Student: What surface does this nanobody cover on phosphoribosyl-ATP pyrophosphatase from Dinoroseobacter shibae?

Target: MSVLARLEATIAARKGADPDSSWTAKLLAKGPEKCAEKFGEEAVEAIIEAVKGDRAKLTSEAADVLYHLLVMLAARDVALAEVLAELERREGISGISEKASR

Starting nanobody: QWQLVESGGGLVQAGGSLRLSCTASGFTVSKYTNGWYRQTAGNEREWVAFIKSDGRTSYADSVKGRFTISRDNAKNTVYLQMNSLKPEDTAVYYCATFRQDKTIEIAYWGQGTPVTVSS

Predicted complex (target, then binder):
Amino acid sequence: MSVLARLEATIAARKGADPDSSWTAKLLAKGPEKCAEKFGEEAVEAIIEAVKGDRAKLTSEAADVLYHLLVMLAARDVALAEVLAELERREGISGISEKASR
Amino acid sequence: QWQLVESGGGLVQAGGSLRLSCTASGFTVSKYTNGWYRQTAGNEREWVAFIKSDGRTSYADSVKGRFTISRDNAKNTVYLQMNSLKPEDTAVYYCATFRQDKTIEIAYWGQGTPVTVSS
């Protein structure tokens, strides 16, 4: 099981838990708007480090971005597998639309 | 290497009691939030109880007044005392420890211990 799949499982386990038990539980309890806001904050941090060229800090911020992407997806019941399947679908359709599928 | 090992599950009649144990190795349980979760077939794990590093506890509504989470720091062990058991408490019970790492949360899970409550 990938590290992202393990993190997703952890996030799912915090859903509905006592908000005072963890900030992930608290964030999920506040709803999808707050989860999206937190994701945006981490994305900005990663952009800053990418522009600065600080490789170690960018790696750290990118990890935070991935975690909070999973939290935002979980707030709307979107599984990581659904996102990956969408990317795979786009790979299979690339360049030619001879099939009427999307 | 952080490890959690649950024990104490089994078959018990409704109204009975069980005590689950979760022994940690590789870290000190009292430094972190520890919890118990349970899972029935085809469903996601649901939280049951937490104990924070400062000793404060919390419980899911479905188990309040019947279940008690505690820990023994000398044995590096977290317990779940389950009283007045009901058939709907039948599940695999998992121990978890949560570590904060910057803005993310890492969970460590035990293997699970099955509990069956017969009517």
């Amino acid at each position: 099981m990938s590290v992202l799949a393990r993190l997703e499982a952890t996030i799912a386990a915090r859903k509905g838990a006592d908000p005072d038990s963890s900030w992930t539980a608290k964030l999920l309890a506040k709803g999808p708007e707050k989860c999206a806001e937190k994701f945006g904050e981490e994305a900005v941090e990663a952009i800053i480090e990418a522009v600065k060229g600080d490789r170690a800090k960018l790696t750290s911020e990118a990890a935070d971005v991935l975690y909070h992407l999973l939290v935002m997806l979980a707030a709307r019941d979107v599984a990581l597998a659904e996102v990956l399947a969408e990317l795979e679908r786009r790979e299979g359709i690339s360049g030619i639309s001879e099939k009427a599928s999307r | 290497q952080w490890q959690l090992v649950e024990s104490g599950g089994g078959l018990v009649q409704a109204g009975g009691s069980l005590r689950l144990s979760c022994t940690a190795s590789g870290f000190t349980v009292s430094k972190y939030t520890n919890g118990w979760y349970r899972q029935t077939a085809g469903n996601e794990r649901e939280w049951v109880a937490f104990i924070k590093s400062d000793g404060r506890t919390s419980y899911a509504d479905s188990v309040k007044g019947r279940f008690t989470i505690s820990r023994d720091n000398a044995k590096n062990t977290v317990y779940l005392q389950m009283n007045s058991l009901k058939p709907e408490d039948t599940a695999v019970y998992y121990c978890a420890t949560f570590r904060q790492d910057k803005t993310i949360e890492i969970a460590y899970w035990g293997q699970g211990t099955p509990v069956t409550v017969s009517s």

Tutor: It covers the target's helix bearing Thr10 and Arg14, the loop from Gly16 to Ser22, and helical surface around Trp23 and Tyr67. All structures and outcomes here are computed, not measured. Numbering is sequential along each chain, without an antibody scheme. Substitutions are always in the nanobody, and each variant is compared with its parent, the best design so far.

Student: What does Gln100Ile/Thr103Phe/Glu105Trp do in CDR3?

Tutor: Gln100 grazes target Trp23, while Thr103 hydrogen-bonds to target Asp64 and His68. Glu105 forms a salt bridge with target Arg14 and a hydrogen bond with Ser22. Computed binding goes down. No reliable pose emerges, and the three effects cannot be separated.

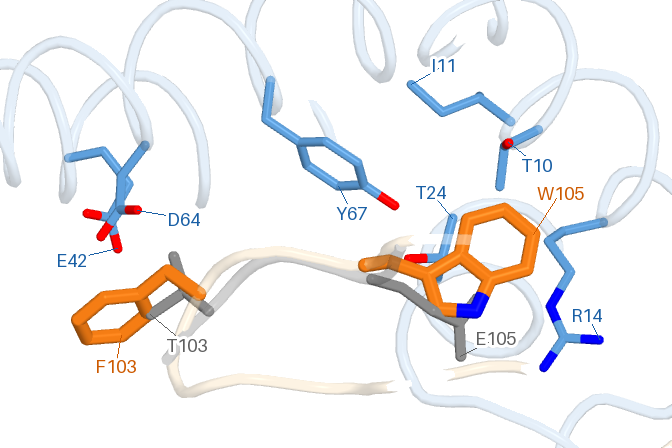
Glu105Trp and Thr103Phe overlaid on the parent's pose near target Arg14 and Asp64, with old side chains gray, new ones orange and target residues blue. Throughout, dashed lines are the polar contacts of just the one model drawn; the text follows the consensus of the predictions, so the two can differ.

Student: And Glu105Tyr alone?

Tutor: It replaces that same partner of target Arg14 and Ser22. The variant is less likely to bind, by the model. Its placement is uncertain, but neutral tyrosine presumably cannot replace the charge pairing.

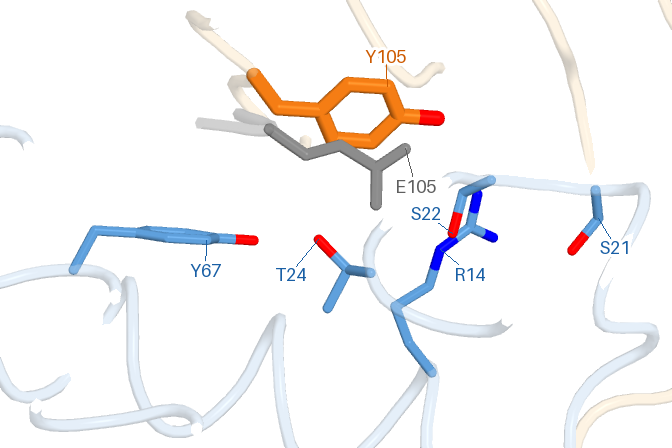
Glu105Tyr overlaid on the parent's pose near target Arg14 and Ser22.

Student: What about Thr103Ile?

Tutor: Besides its hydrogen bonds, Thr103 rests against target Trp23, Lys38 and Glu42. Computed binding falls, with no dependable pose. The lost hydroxyl or the added bulk may be responsible.

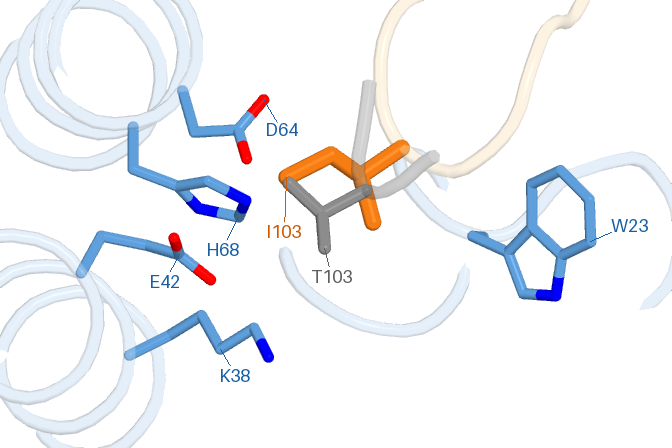
Thr103Ile beside target Trp23, Asp64 and His68.

Student: How does Lys52Gln/Glu105Tyr/Ala107Tyr fare?

Tutor: Lys52 hydrogen-bonds to the backbone of target Asp20, Glu105 pairs with target Arg14, and Ala107 touches target Thr10. The model rates binding less likely and cannot settle on a pose. Glu105Tyr is unfavorable alone, so this says little about the other two.

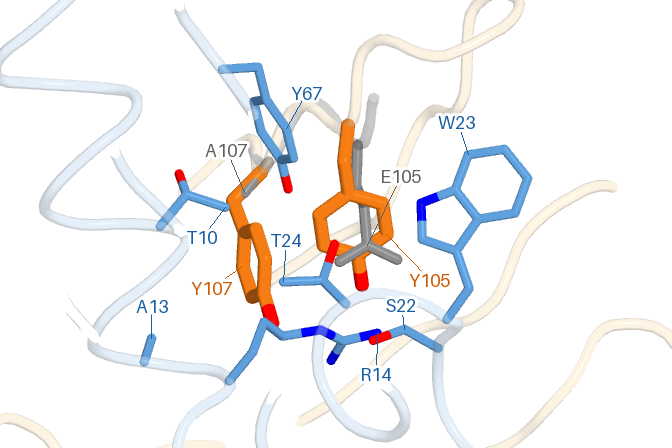
Glu105Tyr and Ala107Tyr overlaid on the parent's pose near target Thr10 and Arg14.

Student: And Phe50Val/Ile106Phe?

Tutor: Phe50, in CDR2, lies against target Arg14, Ala17 and Ser21; Ile106, in CDR3, has no lasting contact. Computed binding goes up sharply, making this the parent. Val50 only brushes target Ser21, but Phe106 reaches target Leu7, and Lys52 gains a salt bridge to target Asp18. Covering the hydrophobic leucine plausibly helps, though neither substitution is isolated.

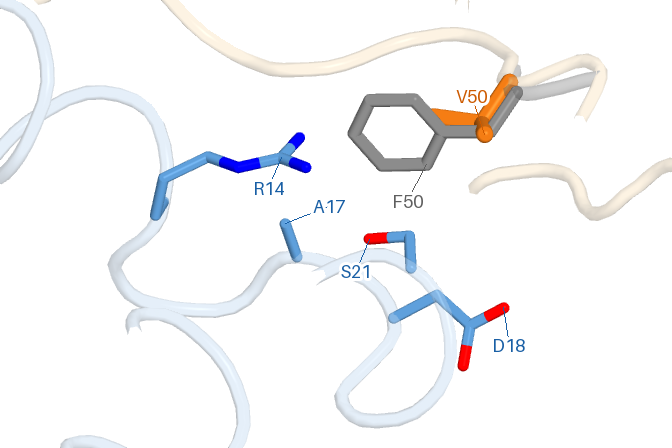
Phe50Val beside target Arg14, Ala17 and Ser21.

Student: What happens with Thr33Trp/Val50Gln/Glu105Leu?

Tutor: Thr33, in CDR1, grazes target Arg14 and Ser21, and Val50 grazes that serine too. Glu105 bonds with target Arg14, Ser22 and Tyr67. Computed binding drops steeply, leaving no trustworthy pose. Losing the salt bridge is again a possible cause.

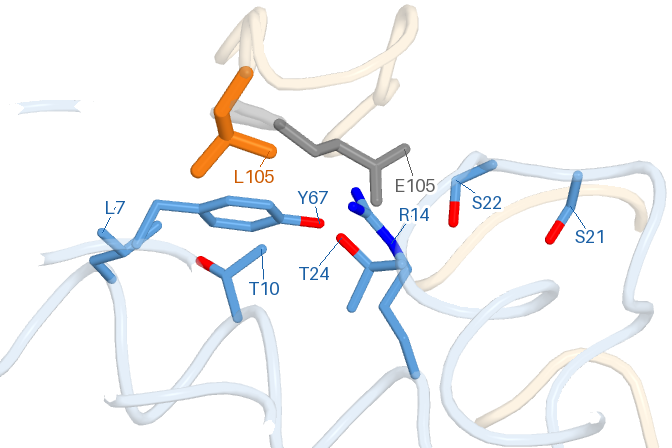
Glu105Leu beside target Arg14, Ser22 and Tyr67.

Student: And Val50Leu?

Tutor: Valine has just that light contact with target Ser21. The variant is more likely to bind, by the model, and becomes the parent. Leu50 skims target Arg14, Asp18 and Ser21, while binder Tyr37 and Thr103 each lose a hydrogen bond. Longer reach may help, but the contacts do not clearly explain the gain.

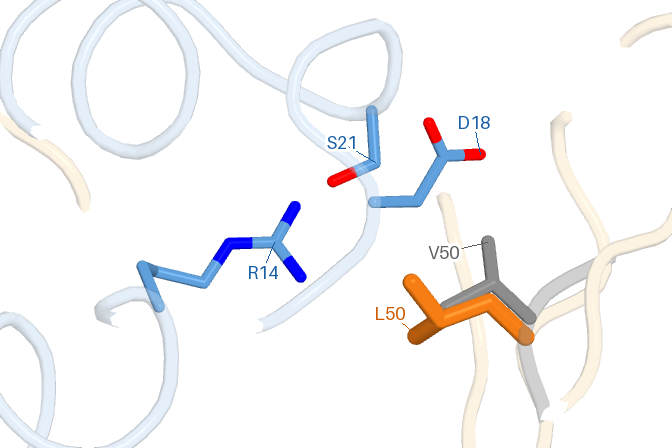
Val50Leu beside target Arg14, Asp18 and Ser21.

Student: What of Leu50Tyr/Lys52Met/Thr103Val?

Tutor: Leu50 makes those glancing contacts, Lys52 pairs with target Asp18 and touches Ser21, and Thr103 hydrogen-bonds to target His68. Computed binding goes up, and all three substitutions carry forward. Tyr50 hydrogen-bonds to target Arg14 and lies against Ala17, Asp18 and Ser21. Met52 keeps the serine contact, and Val103 meets target Trp23 and Tyr67. Phe106 also extends to target Val3 and Arg6. Tyrosine seems to suit the partly polar loop, and valine the aromatic patch, but individual credit is uncertain.

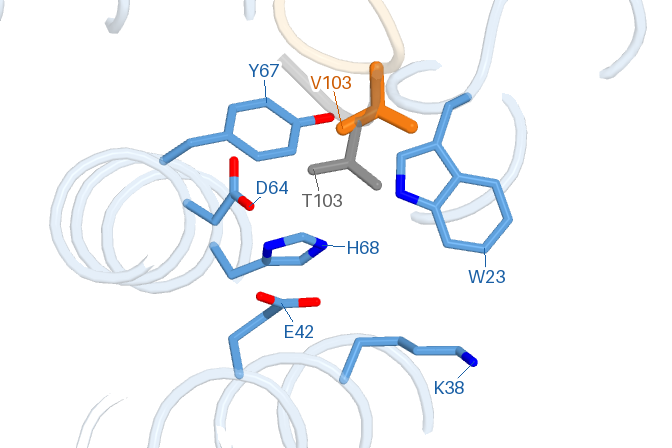
Thr103Val beside target Trp23, Tyr67 and His68.

Student: How about Tyr50Phe/Met52Lys?

Tutor: Tyr50 links target Arg14 and the loop, and Met52 touches target Ser21. By the model, binding is far less likely. Phe50 retains only target Ala17, and Lys52 touches the serine without regaining its salt bridge. Val103 also leaves its aromatic partners. The missing hydroxyl is a plausible cause, although the lysine may contribute.

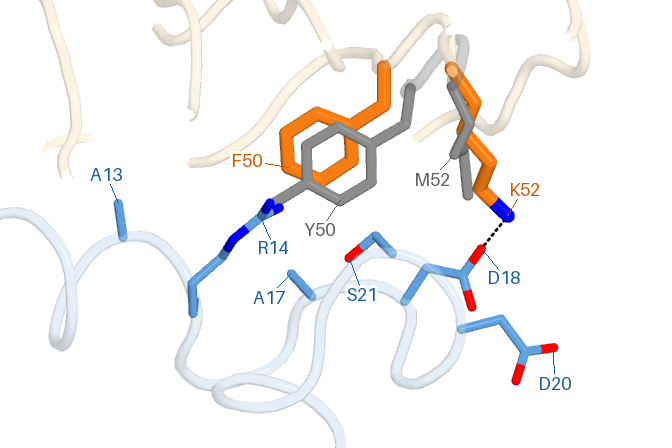
Tyr50Phe/Met52Lys beside target Arg14, Ala17 and Ser21.

Student: And Tyr50Lys/Phe106Tyr?

Tutor: Tyr50 bonds to target Arg14, and Phe106 covers target Val3, Arg6 and Leu7. Computed binding goes down heavily. There is no reliable pose to read, but lysine could repel Arg14, and a hydroxyl may be costly to bury beside Leu7.

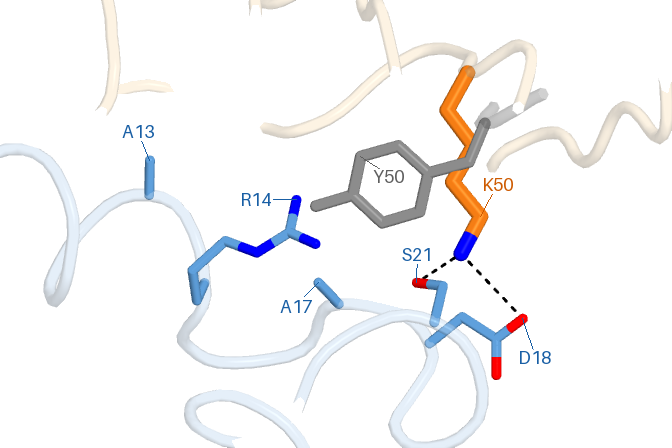
Tyr50Lys beside target Arg14, Ala17 and Asp18.

Student: What does Ser58Lys/Glu105Arg do?

Tutor: Ser58, in CDR2, hydrogen-bonds to target Asp18. Glu105 now engages target Thr10, Arg14, Ser22 and Thr24. The model finds this variant much less likely to bind and cannot place it with confidence. Two facing arginines probably repel; the effect of Ser58Lys alone is unknown.

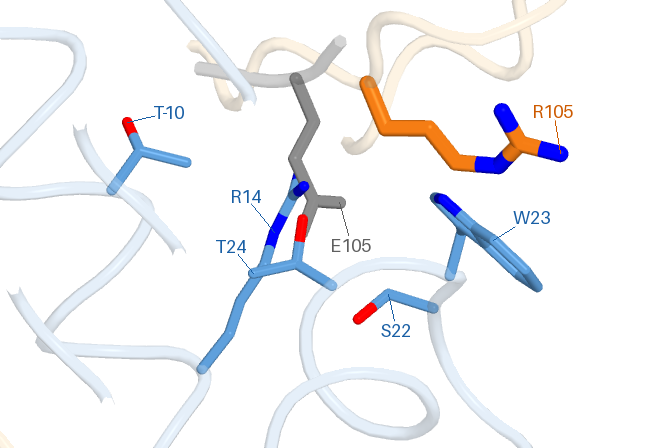
Glu105Arg beside target Arg14, Ser22 and Thr24.

Student: And Phe106Trp?

Tutor: Phe106 sits against target Val3, Arg6 and Leu7. Computed binding goes down. Trp106 keeps Val3 and Leu7 but loses Arg6, while binder Val103 loses its aromatic contacts and Ala107 its backbone hydrogen bond to target Thr10. The larger ring may shift CDR3, and new salt bridges from binder Lys102 to target Glu61 and Asp64 apparently do not compensate.

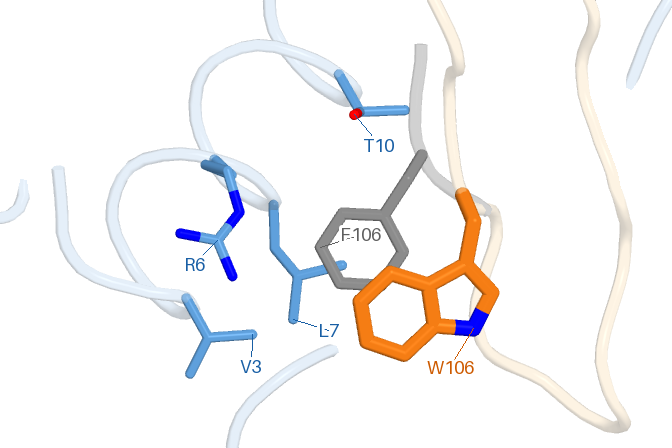
Phe106Trp beside target Val3, Arg6 and Leu7.

Student: What about Phe98Tyr?

Tutor: Phe98, in CDR3, rests on target Thr10 and Arg14. Computed binding falls sharply. Tyr98 keeps both contacts, and little else changes, so the contacts do not explain so large a drop. Perhaps the hydroxyl is poorly accommodated.

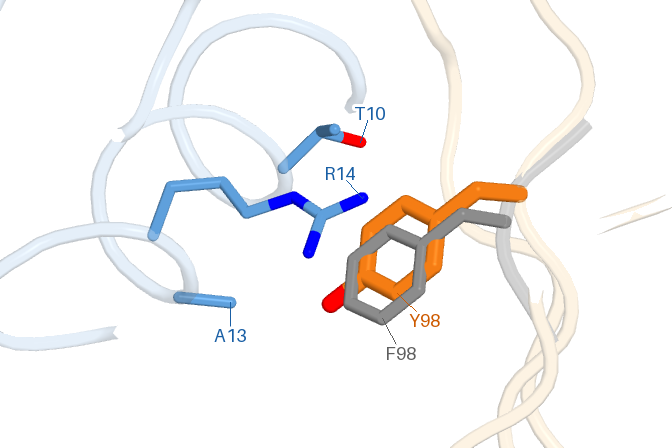
Phe98Tyr beside target Thr10, Ala13 and Arg14.

Student: And Ile104Ala/Glu105Lys/Phe106Val?

Tutor: Ile104 touches target Tyr67, Glu105 pairs with target Arg14, and Phe106 covers the patch around target Leu7. The variant is far less likely to bind, by the model, and its pose is unresolved. Reversed charge and reduced hydrophobic contact could both contribute.

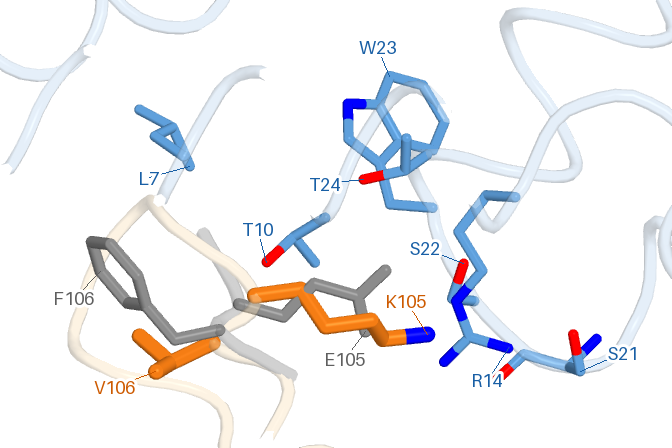
Glu105Lys and Phe106Val overlaid on the parent's pose near target Leu7 and Arg14.

Student: How does Phe98Val fare?

Tutor: It removes the ring lying on target Thr10 and Arg14. Computed binding goes down a long way. Val98 loses the threonine and only grazes the arginine, suggesting it is too short to fill this space.

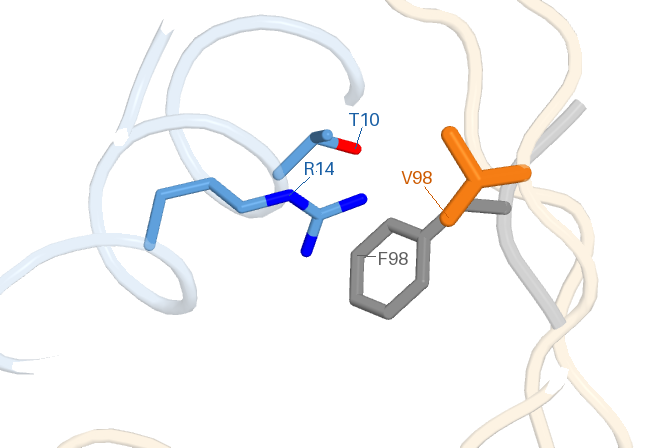
Phe98Val beside target Thr10 and Arg14.

Student: And Tyr50His/Phe98Tyr/Phe106His?

Tutor: Tyr50 and Phe98 both contact target Arg14, while Phe106 covers target Val3, Arg6 and Leu7. The model makes binding much less likely and offers no dependable pose. Phe98Tyr could account for that alone, so the histidines cannot be judged separately.

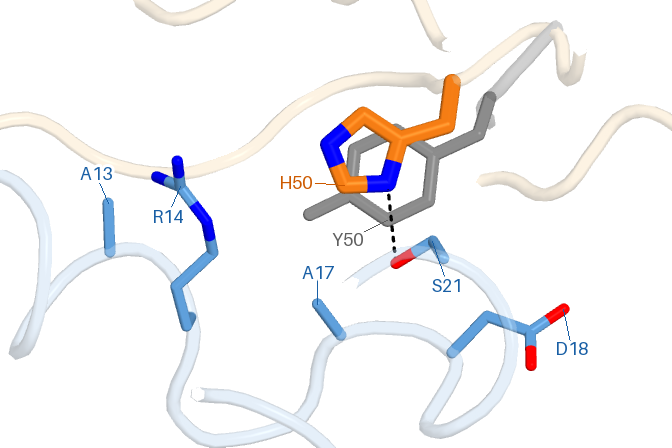
Tyr50His beside target Arg14, Asp18 and Ser21.

Student: Which design comes out best overall?

Tutor: The one carrying Phe50Tyr/Lys52Met/Thr103Val/Ile106Phe relative to the start. Its computed binding is far higher, and its interface is confidently predicted.

Final nanobody: QWQLVESGGGLVQAGGSLRLSCTASGFTVSKYTNGWYRQTAGNEREWVAYIMSDGRTSYADSVKGRFTISRDNAKNTVYLQMNSLKPEDTAVYYCATFRQDKVIEFAYWGQGTPVTVSS

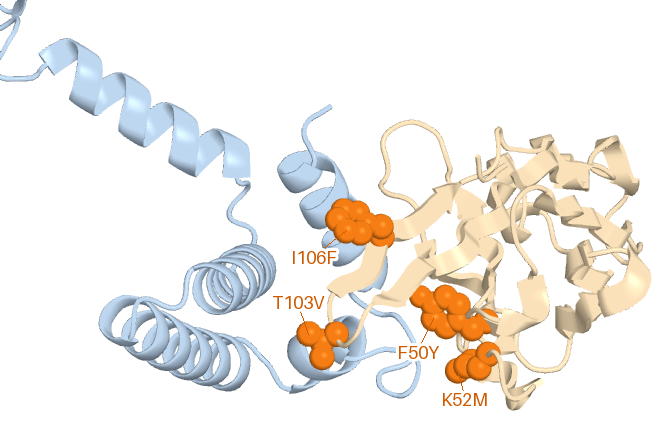
The final complex, with the target pale blue, the binder pale orange and side chains that differ from the start as orange spheres.

Student: So what does this target want from a binder?

Tutor: The predictions favor surrounding target Arg14 with three binder side chains: a negatively charged glutamate at 105, a phenylalanine at 98, and a tyrosine at 50 that hydrogen-bonds to it while covering the neighboring loop. They also favor phenylalanine at 106, against target Val3, Arg6 and Leu7.

Around that core, the binder's nonpolar Val103 and Ile104 meet target Tyr67, Met52 touches target Ser21, and Ser58 bonds to target Asp18. Framework Tyr37, Trp47 and Trp109 cover target Ala13 and Ala17. The separate value of these supporting residues is not established.

The predictions argue against replacing Glu105 with neutral or positive side chains, shrinking Phe98 or adding a hydroxyl to it, and enlarging Phe106 to tryptophan. In the starting design, they also disfavor isoleucine at 103.